# Varying a nanobody against aconitate hydratase

The target is aconitate hydratase from Bacillales, possibly a single domain of it: MIALKDRQLVYEFLILDVAIRSLQHDIEHIQKLKFSSLYEQHLGAILNHLQRDITWRKKQLAGSKIRLIKWVKVNGNFSNAILATAGEDVSIRFSTHALKQNSQILIEKRMVPIE

The starting nanobody, numbered sequentially along its chain: EVQLLESGGGEVQPGGSLRLSCAASGFTFSFSIMSWYRQAPGKQREWVSTIGVWLNTSYAESVKGRFTISRDNAKNTLYLQMSSLRAEDTAVYYCAKQYEFVPRRREGELNIIYWGQGTLVTVKP

Predicted starting complex, target first:
Amino acid sequence: MIALKDRQLVYEFLILDVAIRSLQHDIEHIQKLKFSSLYEQHLGAILNHLQRDITWRKKQLAGSKIRLIKWVKVNGNFSNAILATAGEDVSIRFSTHALKQNSQILIEKRMVPIE
Amino acid sequence: EVQLLESGGGEVQPGGSLRLSCAASGFTFSFSIMSWYRQAPGKQREWVSTIGVWLNTSYAESVKGRFTISRDNAKNTLYLQMSSLRAEDTAVYYCAKQYEFVPRRREGELNIIYWGQGTLVTVKP
């Protein structure tokens, strides 16, 4: 199981992972469009911030021997994150709606850069 | 044993408001994913809203902006604040509990949903 002290960090890491995957997918689609250069640069800057955020969290979780193995889509409403731990592997269930909403909040925080 | 008891249902005019409550016992409430579902006459039970351990919330598109899910872990109680009610919101509303974390070898336990008995909400035509 995952110790209480690590649970917040696990949630933050997993939501960042979803946000990064979603943003990478969006960038790939935009790169196929002729008029995308400024928007692509903006999204790329957001992606770089998210990568730094997740990298720090990966390092902390590695200290507790916790890492993401994979996501498993259960159905339209749920996905499970499979994590390796110091003990047994753990499955954590997330609502697809919660993953979408919370990952979008992370991306939206970065959409209007100041300075 | 897991027990979930809904209350707060009743009749209301269109545009009105109701607050549903679900009293929970028999499990660690603060470590559980809690949800509201509803079932209208002649229809399948449908998901309404979920609140996770970290108070992360999600809503069905049909209720977003009108319903607010919340929980009070000190009172072991789940809430649904409903506003701007419409005739199509008429249904029996169910409280539901799910496990959030399990060992991978037991991940089938994540599929188990524990249900309350329901509370009827009627929005007058």

All structures and binding outcomes here are predicted by computation, not measured.

## 1. V102S and L110D

Both replacements fall in the binder's CDR3 loop. V102 forms a backbone hydrogen bond with target S91, while L110 rests against target S91 and R93 and bonds to R93 through its backbone.

The modelled interaction gets far weaker than the start's, and no reliable pose emerges. Losing hydrophobic cover over this target strand may be responsible, but the two effects cannot be separated.

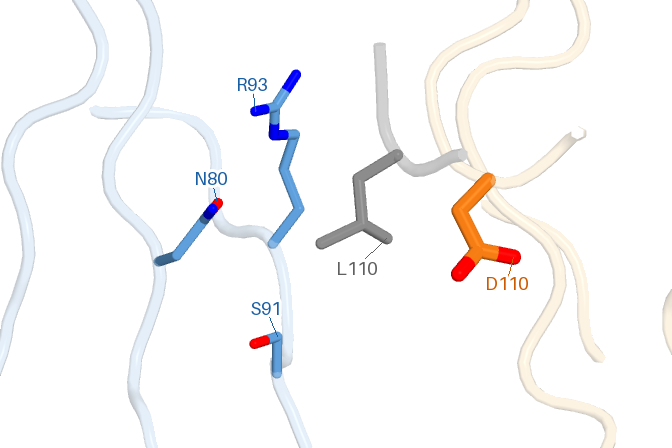
L110D laid onto the earlier pose near target N80, S91 and R93, with the old side chain gray, the new one orange and target residues blue. Each close-up shows one of several predicted models, with close polar atoms joined by dashes; a bond that most other predictions lack is treated as absent in the text.

## 2. E100I and R105P

In CDR3, E100 pairs its backbone with that of target R93, and R105 forms a salt bridge with target E88.

This candidate is much less likely to bind, by the model, and cannot be placed with confidence. Proline removes a positive charge and restricts the backbone, which could disrupt the loop, though isoleucine may also contribute.

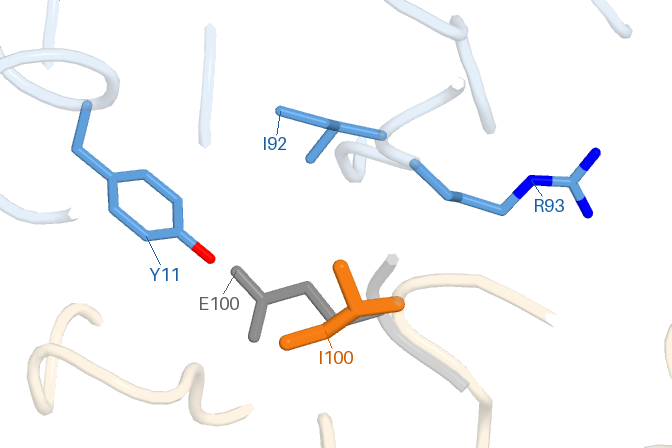
E100I superimposed on the earlier pose, beside target Y11, I92 and R93.

## 3. E100Q

Binder E100, the backbone partner of target R93, exchanges its acid for an amide.

Computed binding goes up sharply, and this candidate becomes the current lead. Q100 keeps the pairing and adds a hydrogen bond to the R93 backbone, probably because an amide can donate to a carbonyl where a carboxylate cannot. Elsewhere, binder W54 gains contacts with target F94 and the R7 backbone, and binder E107 settles against target S91.

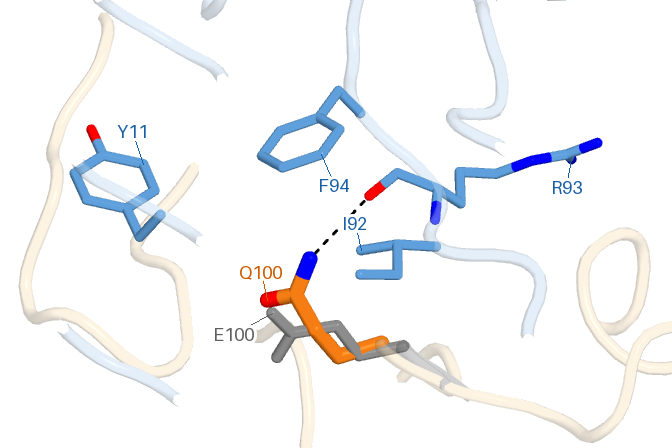
E100Q with target Y11, I92, R93 and F94.

## 4. T57N and L110Y

T57 in CDR2 only grazes target Q101 and N102. L110 in CDR3 lies over target S91 and R93.

Against the current lead, the modelled interaction gets much weaker. N57 still grazes Q101, and Y110 reaches target N80 and adds hydrogen bonds along S91 to R93, but binder N111 loses its bond to R93. The larger ring may disturb its neighbors, although N57 could share the blame.

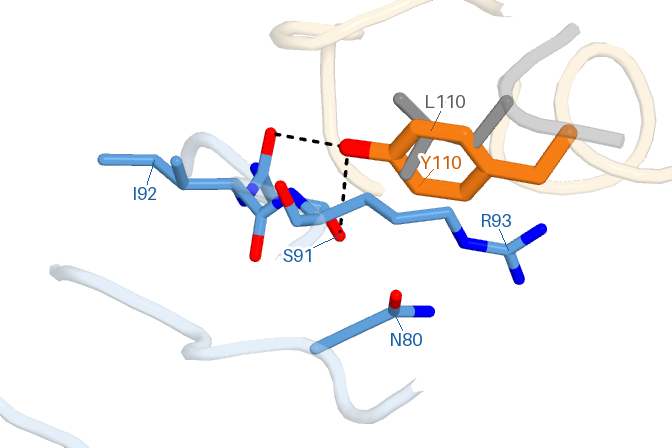
L110Y with target N80, S91, I92 and R93.

## 5. E107P

E107 in CDR3 hydrogen bonds to target N80 and S91 and leans on S91.

Computed binding drops steeply, leaving no dependable pose. Proline cannot supply those side-chain bonds, and its ring may force an unsuitable loop shape.

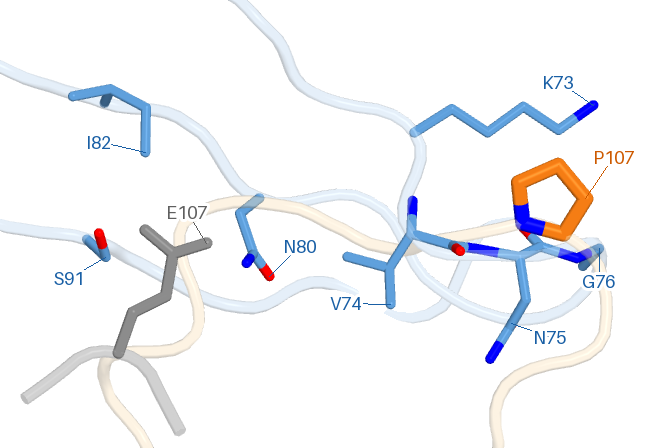
E107P laid onto the earlier pose, with target residues including V74, N80, I82 and S91.

## 6. P103N

P103 in CDR3 sits against target loop residues M1 and E88.

By the model, this candidate is far less likely to bind. It has no trustworthy pose, so there are no contacts to explain the loss.

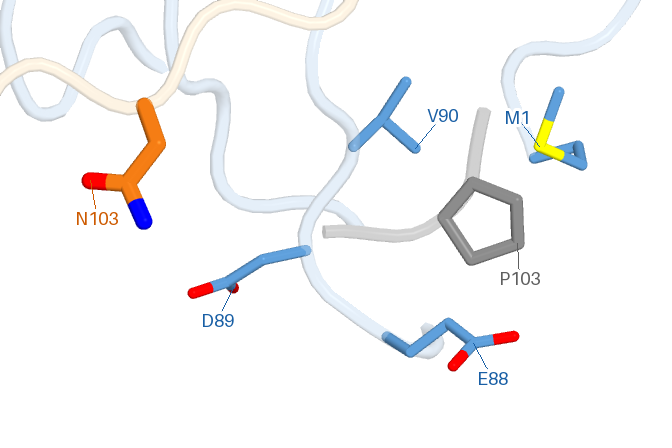
P103N superimposed on the earlier pose, near target M1, E88, D89 and V90.

## 7. P103V and L110P

Two CDR3 residues change: P103, which touches target M1 and E88, and L110, which covers target S91 and R93.

The modelled interaction gets far weaker, with no convincing placement. Removing one proline and introducing another may reshape the loop, but neither replacement is isolated.

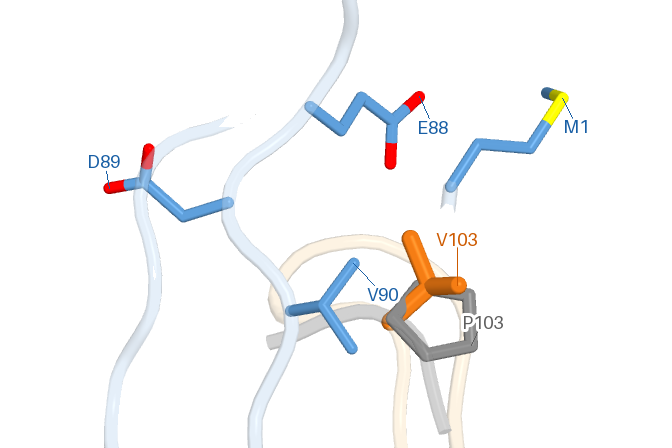
P103V with target M1, E88, D89 and V90.

## 8. F31D and I33L

In CDR1, F31 makes only glancing contact with target R7, as does I33 with target R93.

Computed binding goes up, and both replacements join Q100 in the current lead. D31 forms a salt bridge with R7 on a target helix, and L33 fits against R93. Complementary charge and leucine's different branching are both plausible contributors.

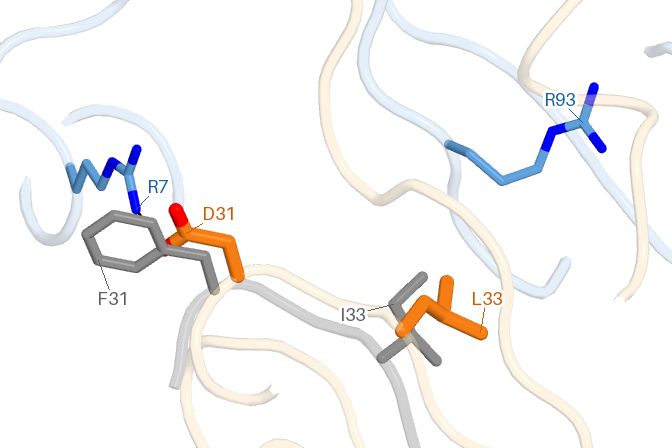
F31D and I33L with target R7 and R93.

## 9. P103T

Binder P103, next to target M1 and E88, becomes threonine.

Computed binding is essentially unchanged, and the current lead keeps proline. T103 retains the E88 contact without M1, suggesting that neither the proline ring nor its contact with M1 is essential.

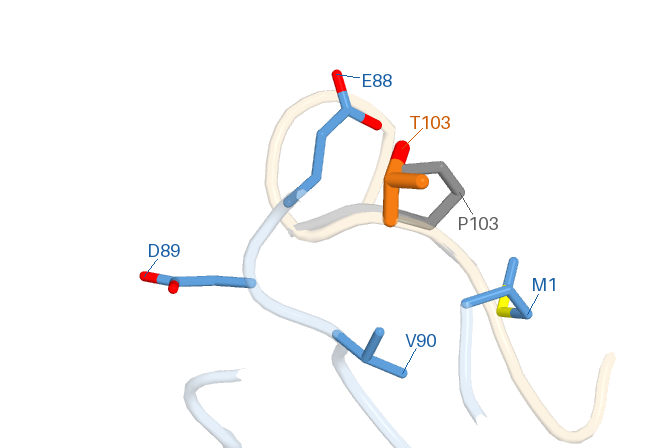
P103T with target M1, E88, D89 and V90.

## 10. L33V and F101L

L33 in CDR1 rests on target R93, while F101 in CDR3 nestles among target R7, V90 and I92.

The modelled interaction gets weaker. V33 has no lasting target contact, and L101 touches M1, V90 and I92 but not R7. Both side chains are smaller, so poorer filling of the interface is a likely cause.

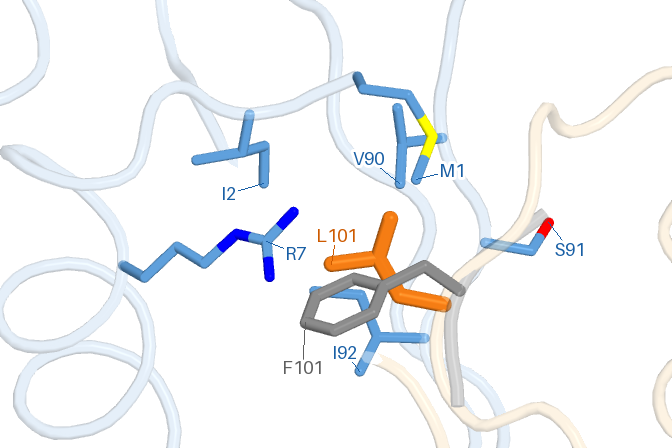
F101L with target residues including M1, R7, V90 and I92.

## 11. W54M and V102Y

W54 in CDR2 lies against target R7, Y11 and F94 and hydrogen bonds to the R7 backbone. V102 in CDR3 pairs with the backbone of target S91.

This candidate is much less likely to bind, by the model. M54 loses the hydrogen bond and F94. Y102 keeps the pairing and bonds to target N80, but binder L110 no longer lies against S91 and R93. Loss of the indole, crowding by tyrosine, or both could account for this.

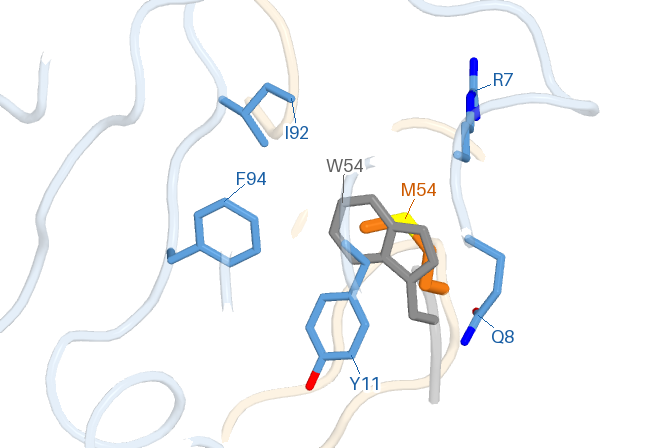
W54M with target R7, Q8, Y11, I92 and F94.

## 12. P103T and E107A

Within CDR3, P103 contacts target M1 and E88, and E107 hydrogen bonds to target S91.

The modelled interaction holds about steady, and neither replacement is kept. T103 hydrogen bonds to E88, while A107 scarcely reaches S91. The glutamate seems dispensable here, so the earlier E107P result more likely reflects proline's backbone constraint.

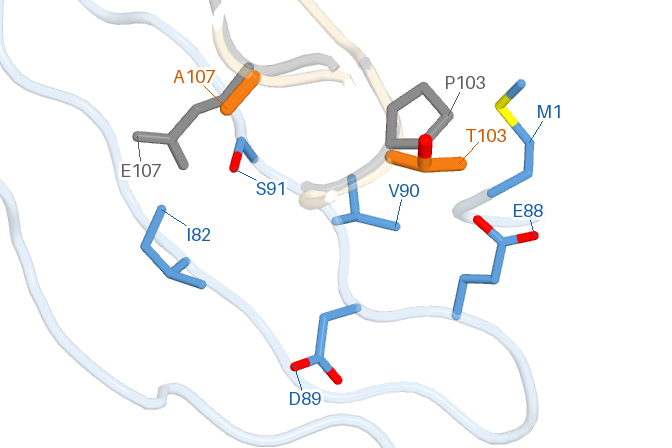
P103T and E107A with target residues including M1, I82, E88 and S91.

## 13. L33N and W54L

Binder L33 contacts target R93, and binder W54 spans target R7, Y11 and F94.

Computed binding goes down a long way. N33 only brushes R93, L54 retains just Y11, and binder N56 and Q98 lose contact with target Y11 and F78, respectively. This again suggests a need for the broad indole, although W54 has not been replaced alone.

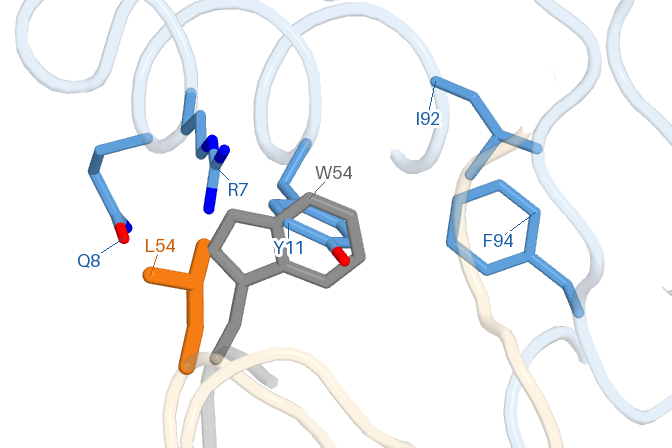
W54L with target R7, Q8, Y11, I92 and F94.

## 14. F101L

Binder F101, which touches target R7, V90 and I92, now changes by itself.

The modelled interaction gets far weaker. L101 keeps only I92 and the pose shifts, so binder W47, S58 and Y59 lose their respective contacts with target H97, A98 and Q101. The aromatic ring probably helps seat the whole nanobody. The contacts leave unclear why the loss is milder alongside L33V.

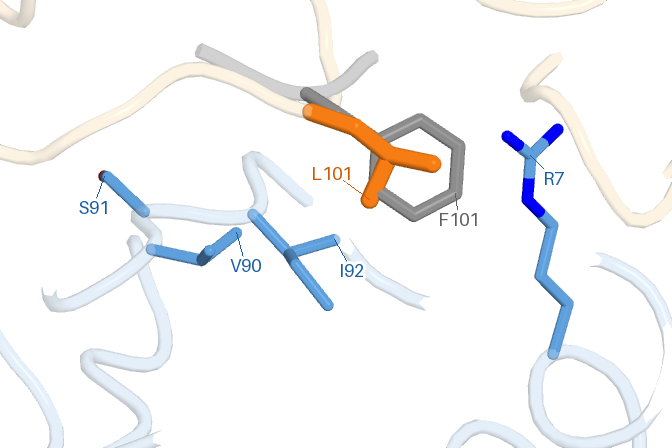
F101L with target R7, V90, S91 and I92.

## 15. G52D and P103R

G52 in CDR2 has no consistent target contact, and P103 in CDR3 lies beside target M1 and E88.

This candidate is more likely to bind, by the model, and becomes the current lead. R103 rests against E88 and forms a salt bridge with it, while D52 lightly touches target F94. Other contacts rearrange: binder N56 gains a hydrogen bond to target Y11, for example, and binder E107 loses one to S91. A positive charge beside the acidic target loop is a reasonable explanation, but D52 may also contribute.

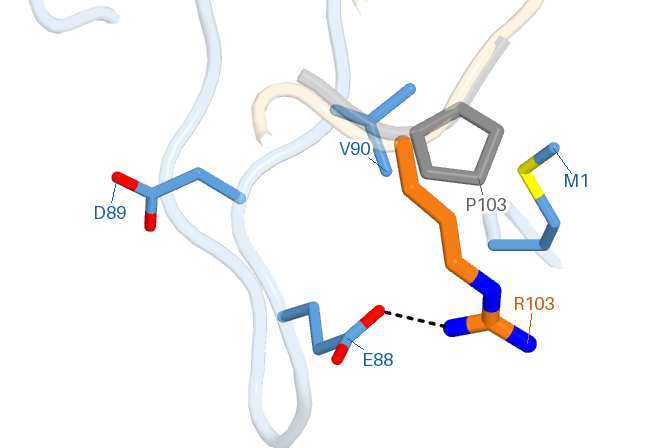
P103R with target M1, E88, D89 and V90.

## 16. L110T

Binder L110 covers target N80, S91 and R93, with a backbone hydrogen bond to R93.

Computed binding stays about level, and the current lead retains leucine. T110 keeps the backbone bond and adds hydrogen bonds to N80 and R93, which may offset the lost packing.

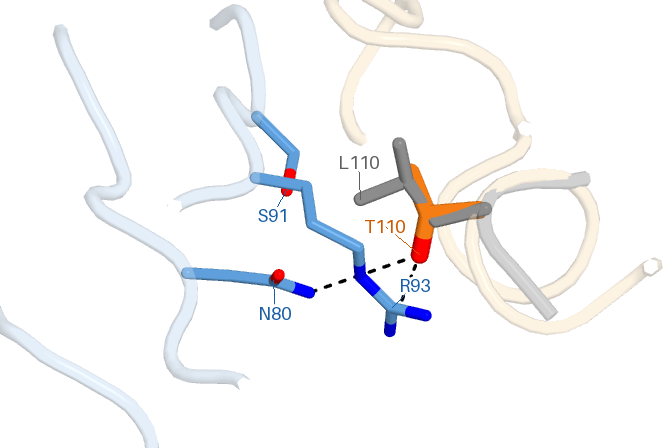
L110T with target N80, S91 and R93.

## What this target wants from a binder

The best design is candidate 15, which carries F31D, I33L, G52D, E100Q and P103R. Its interface is confidently modelled, and its predicted binding is far stronger than the start's.

Its sequence is: EVQLLESGGGEVQPGGSLRLSCAASGFTFSDSLMSWYRQAPGKQREWVSTIDVWLNTSYAESVKGRFTISRDNAKNTLYLQMSSLRAEDTAVYYCAKQYQFVRRRREGELNIIYWGQGTLVTVKP

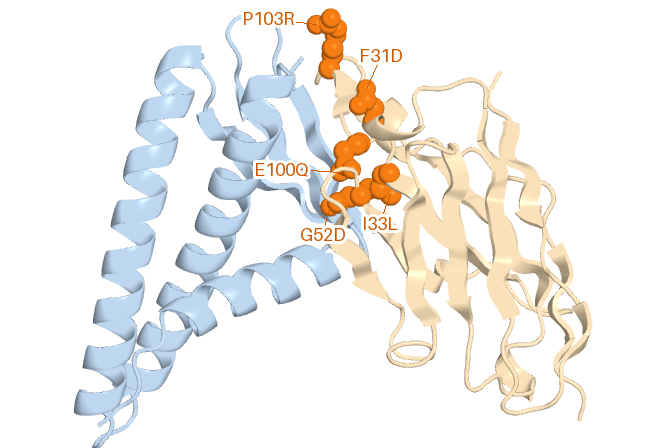
The final complex, with the target pale blue, the binder pale orange and side chains that differ from the start as orange spheres.

The predictions favor a CDR3 whose backbone pairs with target R93, S91 and D89 through binder positions 100, 102 and 104. Glutamine at 100 and phenylalanine at 101 have the clearest support, each from a single replacement: the first offers a hydrogen bond donor, the second an aromatic anchor.

Around that core, the model prefers complementary charges, with binder arginines at 103 to 105 facing target E88 and D89, and binder D31 facing target R7. It also favors leucine at 33 against target R93 and tryptophan at 54 against target Y11 and F94. These preferences rest on contacts and paired replacements, so they are less certain.

Threonine is tolerated at binder positions 103 and 110, as is alanine at 107 alongside T103. The predictions argue against leucine at 101, asparagine at 103 and new prolines in CDR3, and more tentatively against tyrosine at 102 or 110, even when it adds hydrogen bonds.